Tuning a minibinder against an anti-sigma factor antagonist

Target, an anti-sigma factor antagonist from Solirubrobacter: MTPGLEVHVTREAGVATARVVGEVDLLTSVALNRELEIVLEGEPDWLRLDLREVIFMDTSGVAVLIKARRRALEAGCRFSVKSASPAIQRLLEITGLASLLGE

Starting binder, 65 residues: MLTEEDYREVLEHLKKKMEESKASLPREEFLGLARIIYRFGTQMFAKHPEVLKEFIDFYNSITSN

Backbone model:
């Protein structure tokens, strides 16, 4: 629906994997936030983000990830980033989200 | 959408990152990282003046020695 961003969710055995493709900016972050809220409403045991195909993420994207982590914690849901490009990995590291990496 | 509370959570997250970095890195490496985080945070909080002030005050405090 939102140009420049696609979110593809699969669910298997209590694990929801959201594969994100494109750019996360002020406009597309709204869609990303909504998609992650929908996934968390399904109450998975584990929400995994695959960010390998995210080519750009700005401050609004980081805020969405921080919010998603808080909501997952409140729901008793494990939250992690399965993979990310080197640029996004560095962004997560400088913003204090490196602990999400590696799952 | 994102709320003031969400931005305050980001603020606490960045503060903790700087505190951990100060404790684990040599001073020059810490200051280099802190400047990067400072630039990111001032952009992040640009439209949230109370959070921004708190962030700037924290940055000045943690880097002053």

The site is largely helical. The target offers nonpolar side chains such as Val62, Ala63, Ile66, Leu91 and Ile94, alongside Thr59, Thr95 and Gly96, with charged residues including Lys67, Arg69, Arg70 and Arg90 nearby. The binder faces it with two helices.

Every structure and outcome here is computed, and none is measured. Each variant is made from the running best, initially the starting binder, and compared with it.

Variant 1. Is the interaction likely to be reinforced by Gln43Arg? The binder's Gln43, in helix 2, only grazes the target's Thr59. Result: No, likely left as is. Arginine yields no reliable pose, so its contacts are unknown, and the mutation is set aside.

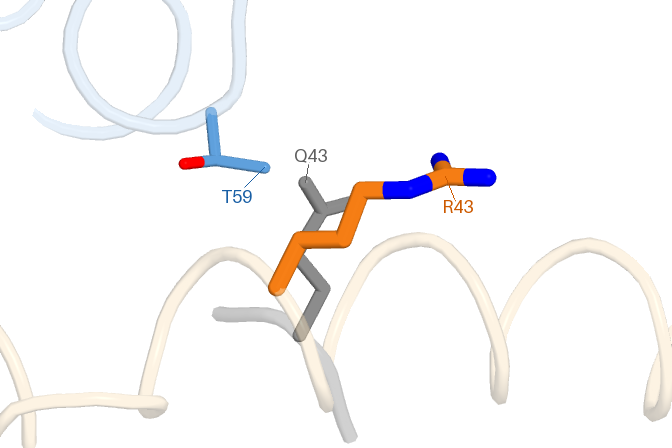
Gln43Arg beside the target's Thr59, with the old side chain gray, the new one orange and target residues blue. Each close-up shows one of several predicted models, with close polar atoms joined by dashes; the text counts only contacts that most of the models share.

Variant 2. How does predicted affinity change with His13Arg? In helix 1, His13 rests against the target's Ile66, Gly96 and Leu97 and hydrogen-bonds to Arg69 and the backbone of Thr95 and Gly96. Result: It falls. The complex cannot be modelled with confidence, but a long cation may sit poorly beside the target's Arg69.

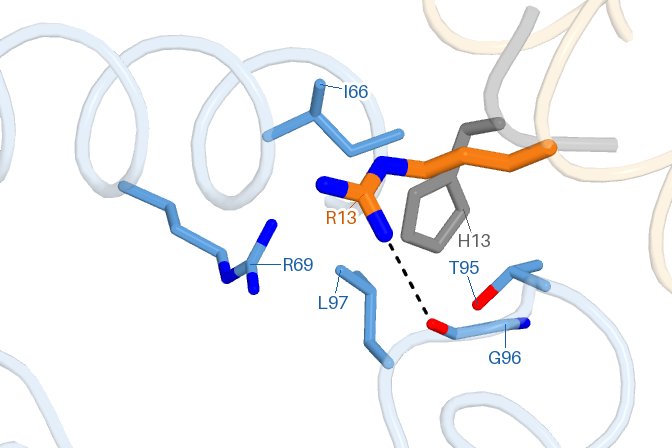
His13Arg with the target's Ile66, Arg69, Thr95, Gly96 and Leu97.

Variant 3. Does Val10Asp make a better predicted binder? Val10, in helix 1, lies against the target's Ala63 and Ile66. Result: No, a worse one. No dependable pose emerges. A carboxylate pressed onto these nonpolar residues would probably lose water without gaining a partner.

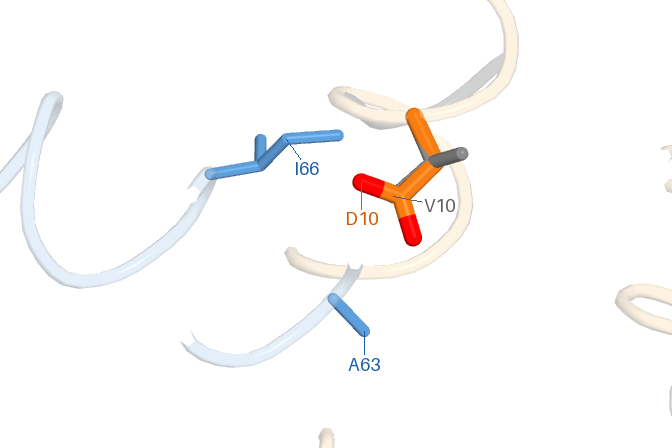
Val10Asp laid onto the earlier pose, by the target's Ala63 and Ile66.

Variant 4. Is His13Gln likely to reinforce the interaction? It replaces the ring that hydrogen-bonds to the target's Arg69 and the backbone of Thr95 and Gly96. Result: No, likely left as is, and histidine stays. The pose is uncertain, though glutamine, with similar reach and both a donor and an acceptor, may be a passable substitute.

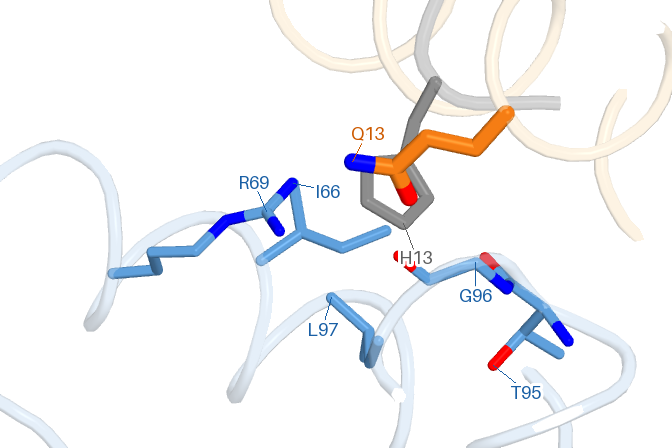
His13Gln with the target's Ile66, Arg69, Thr95, Gly96 and Leu97.

Variant 5. What does Lys17Tyr do to predicted affinity? Lys17, in helix 1, touches the target's Gly96 and hydrogen-bonds to the backbone of Glu93. Result: It rises sharply, and this variant becomes the running best. Tyrosine covers the target's Ile94 and hydrogen-bonds to Arg90, plausibly because it combines a broad nonpolar ring with a polar tip. The pose also shifts. The binder's Leu2 and Asp6 reach the target's Ile66, Asp6 leaves Lys67, and the binder's Glu9 gives up Ile66 and gains a salt bridge with Arg69.

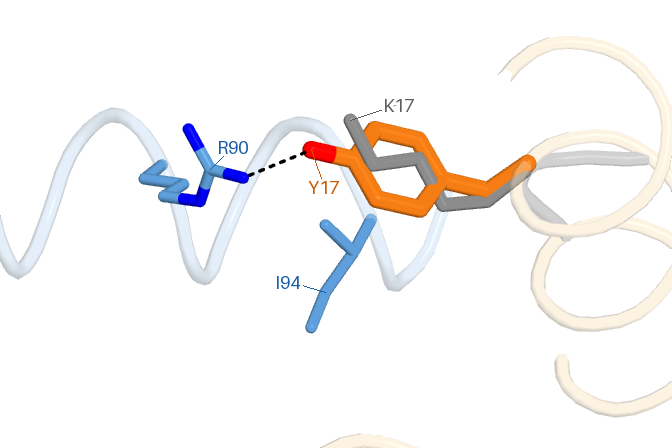
Lys17Tyr by the target's Arg90 and Ile94, with the old binder laid onto the new pose.

Variant 6. Is the binder expected to improve with Phe40Lys? Phe40, in helix 2, nestles among the target's Thr59, Val62, Leu91 and Thr95. Result: No, it is predicted to be much worse. No trustworthy pose remains. Lysine probably fails to fill the space of the ring and brings charge into a mostly nonpolar patch.

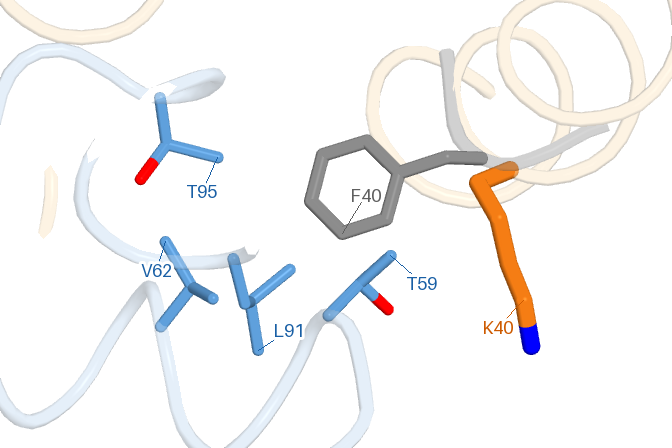
Val62, Thr59, Leu91 and Thr95 of the target around Phe40Lys, laid onto the earlier pose.

Variant 7. Is Val10Phe likely to strengthen the interaction? In the current pose, Val10 just brushes the target's Ile66 and Thr95. Result: No, likely undermined. The ring packs against both, and the binder's His13 gains hydrogen bonds to the target's backbone, but Glu9 loses its salt bridge to the target's Arg69. Taken with Val10Asp, this suggests a position suited to something small and nonpolar.

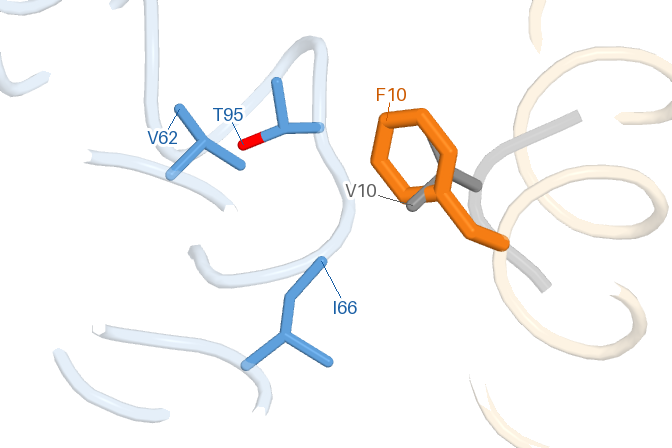
Val10Phe near the target's Val62, Ile66 and Thr95.

Variant 8. How does predicted affinity respond to Leu33Asp? Leu33, in helix 2, makes no lasting contact with the target. Result: It falls steeply. Aspartate makes none either, yet the pose shifts, undoing the new contacts that the binder's Leu2, Asp6 and Glu9 made with Lys17Tyr. Leucine may support the binder's own fold, which a charged, poor helix former could disturb.

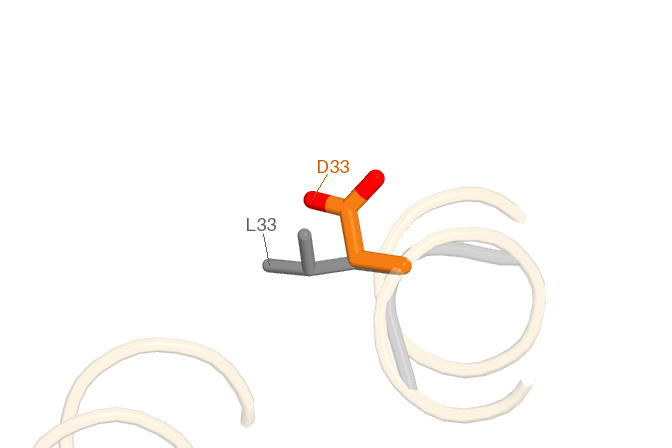
Leu33Asp, with the old binder laid onto the new pose and no target residue close enough to draw.

Variant 9. Does Lys47Gly give a better predicted binder? Lys47 sits in the loop after helix 2, with no persistent target contact. Result: Yes, it does, and the mutation joins the running best. Glycine has no steady contact either, so the interface does not explain the gain. Added freedom in the loop is one possibility.

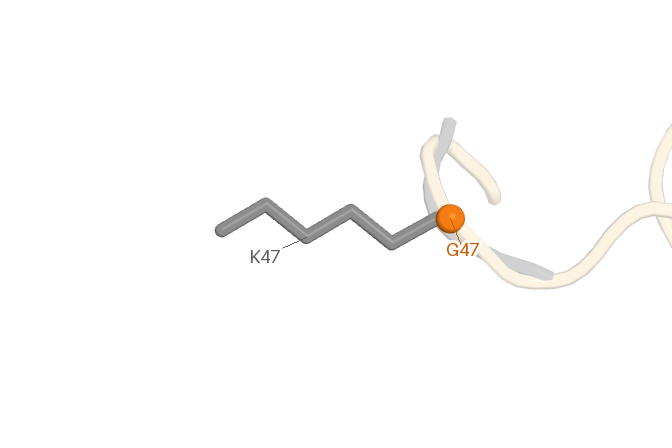
Lys47Gly, with no target residue close enough to draw.

Variant 10. Is the interaction likely to be reinforced by His13Val? His13 now leans on the target's Thr95 and Gly96. Result: No, likely undermined, and badly. The prediction settles on no clear pose. Short, branched valine may lack the reach and polarity that histidine and glutamine share.

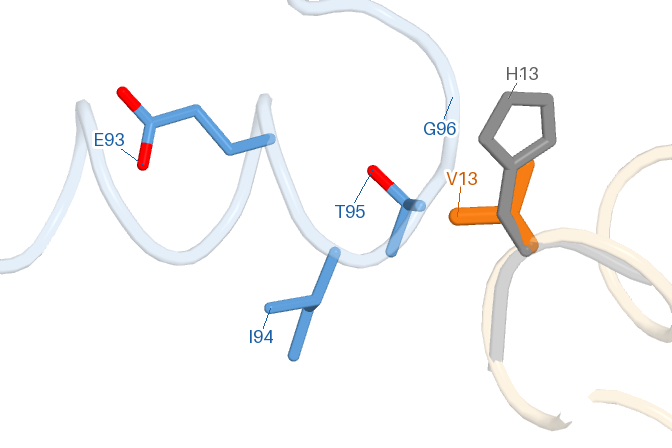
His13Val laid onto the earlier pose, by the target's Glu93, Ile94, Thr95 and Gly96.

Variant 11. What happens to predicted affinity with Leu2Phe? Leu2, in the binder's opening loop, sits against the target's Ala63 and Ile66. Result: It drops sharply. Phenylalanine touches the same pair, so the contacts leave the loss unexplained. A rigid ring may fit this surface less well than leucine.

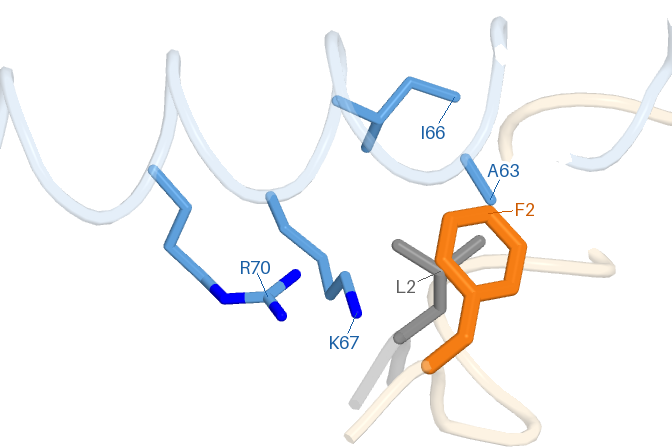
Leu2Phe near the target's Ala63, Ile66, Lys67 and Arg70.

Variant 12. Does Glu9Asp make this a better binder in prediction? Glu9, in helix 1, forms a salt bridge with the target's Arg69. Result: No, it is about the same, and glutamate stays. The shorter aspartate only skims Arg69, suggesting that this bridge contributes little or that a nearby negative charge is enough.

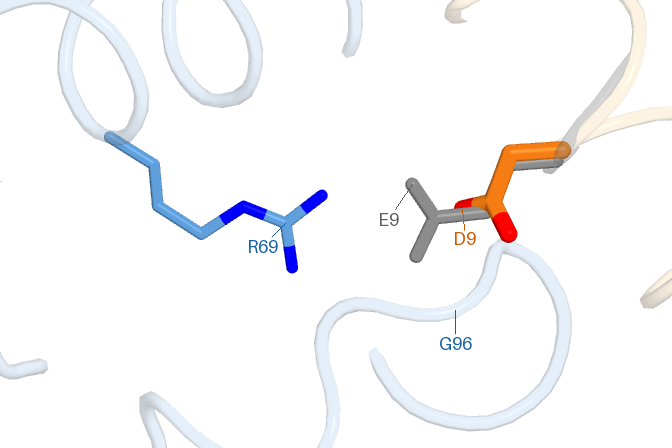
Glu9Asp near the target's Arg69 and Gly96.

Variant 13. Is Ile37Lys likely to reinforce the interaction? Ile37, in helix 2, makes glancing contact with the target's Ile94. Result: No, likely much weakened. Lysine lies along Ile94 and hydrogen-bonds to its backbone, while the binder's Phe40 loses the target's Val62. The new bond probably cannot repay the cost of placing charge amid nonpolar packing.

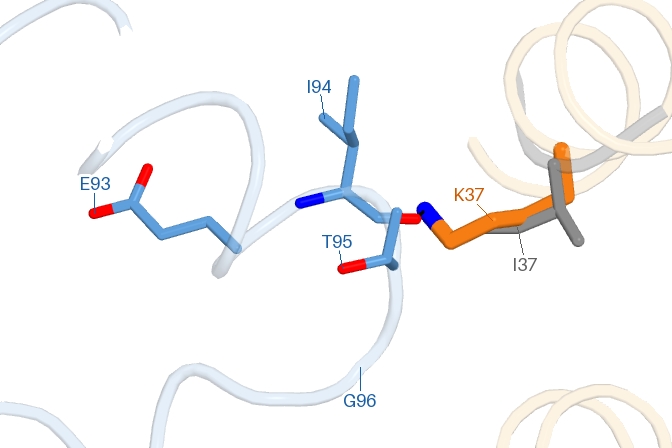
Ile37Lys by the target's Glu93, Ile94, Thr95 and Gly96, with the old binder laid onto the new pose.

Variant 14. How does predicted affinity change with Phe40Tyr? The mutation adds a hydroxyl to the ring lying among the target's Thr59, Val62, Leu91 and Thr95. Result: It falls a long way. Tyrosine keeps Thr59 and Leu91 and meets Asp58, but loses Val62 and Thr95. The hydroxyl may be hard to bury, drawing the ring out of place.

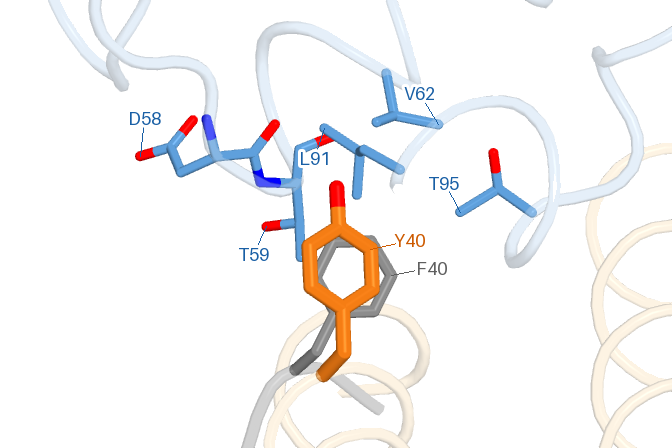
Phe40Tyr with the target's Asp58, Thr59, Val62, Leu91 and Thr95.

Variant 15. Does Met44Lys make a better predicted binder? Met44, in helix 2, rests on the target's Thr59. Result: No, a far worse one. Lysine touches Thr59 and Asp58 but forms no salt bridge. Contacts rearrange elsewhere, with the binder's Leu2 trading the target's Ala63 for Val64 and His13 leaving the target's Gly96. An uncharged chain seems to suit this spot beside the binder's Phe40.

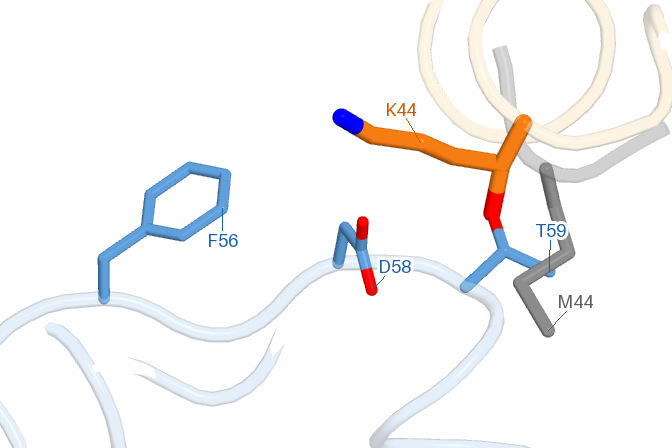
Met44Lys near the target's Phe56, Asp58 and Thr59, with the old binder laid onto the new pose.

Variant 16. Is Asp6Glu likely to strengthen the interaction? Asp6, in helix 1, touches the target's Ile66 and forms a salt bridge with Arg70. Result: Yes, likely reinforced, and the mutation enters the running best. Glutamate keeps both contacts and also packs along Arg70. The binder's Thr3 now reaches Arg70 too, and Met44 meets the target's Val62. The extra methylene probably allows closer packing while preserving the charge pair.

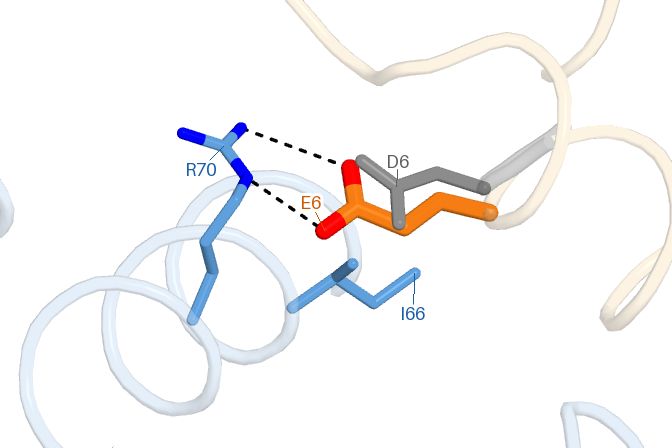
Asp6Glu with the target's Ile66 and Arg70.

Variant 17. What does Gln43Thr do to predicted affinity? Gln43 by now rests against the target's Thr59. Result: It holds steady, and glutamine stays. Threonine makes the same contact. Since arginine also changed little, this position appears tolerant.

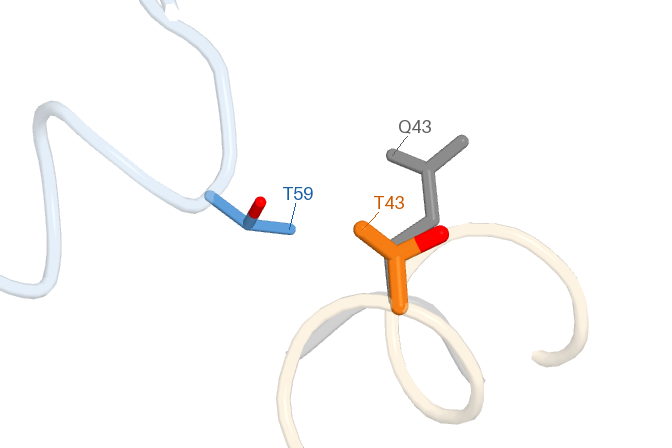
Gln43Thr beside the target's Thr59.

Variant 18. Is the binder expected to improve with Phe40Trp? Phe40 still contacts the target's Thr59, Val62, Leu91 and Thr95. Result: No, it is predicted to be about the same, and phenylalanine stays. Tryptophan keeps all these partners, although the binder's Met44 loses Val62. The patch seems to accept a larger, mostly nonpolar ring more readily than a charge or a hydroxyl.

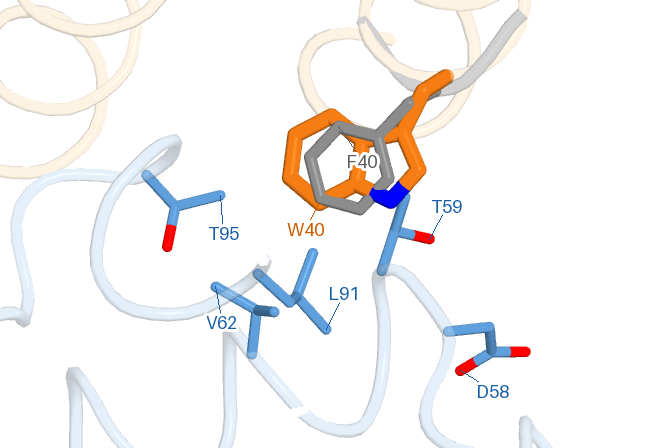
Phe40Trp with the target's Asp58, Thr59, Val62, Leu91 and Thr95.

Variant 19. Is the interaction likely to be reinforced by Leu14Phe? Leu14, in helix 1, lies against the target's Ile94. Result: No, likely undermined. Phenylalanine touches both Ile94 and Thr95, while the binder's Phe40 loses Thr95 and meets the target's Asp58. The added ring may crowd Phe40 from its seat.

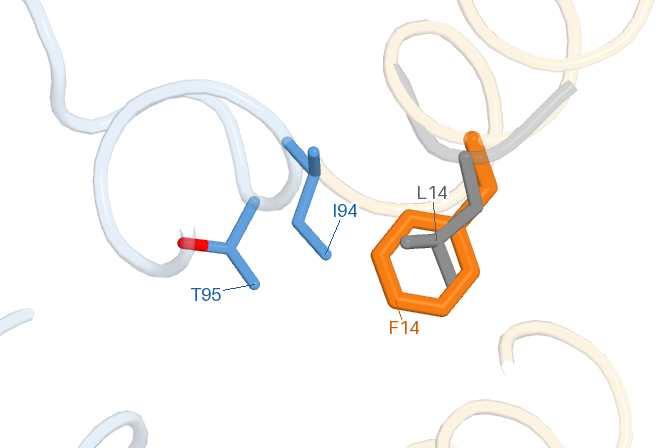
Leu14Phe by the target's Ile94 and Thr95.

The best design overall is variant 16, carrying Asp6Glu + Lys17Tyr + Lys47Gly. Its interface is modelled with confidence, and it is predicted to bind far better than the starting binder.

Final binder: MLTEEEYREVLEHLKKYMEESKASLPREEFLGLARIIYRFGTQMFAGHPEVLKEFIDFYNSITSN

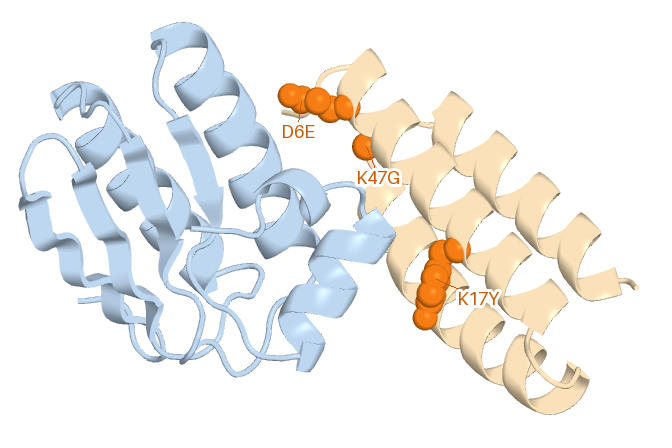
The whole final complex, with the target pale blue, the binder pale orange and the side chains that differ from the start as orange spheres.

So what does this target want? The predictions favor a nonpolar center. Phenylalanine or tryptophan at binder position 40 covers the target's Thr59, Val62, Leu91 and Thr95, with Met44 alongside. The binder's Leu2 fits against the target's Ala63 and Ile66, and its Leu14 against Ile94.

Around that center, they favor tyrosine at binder position 17, covering the target's Ile94 and bonding to Arg90, and glutamate at 6, paired with the target's Arg70. Histidine at 13 suits the target's Thr95 and Gly96, and glutamine did about as well in an early, uncertain model. Position 9 accepts either acid, position 43 is permissive, and glycine is preferred to lysine at 47 for unclear reasons.

The predictions disfavor aspartate at binder positions 10 and 33, lysine at 37, 40 and 44, arginine or valine at 13, tyrosine at 40, and phenylalanine at 2, 10 and 14. Several of these mutations add contacts and still lower predicted affinity, so judge each new contact alongside what it displaces.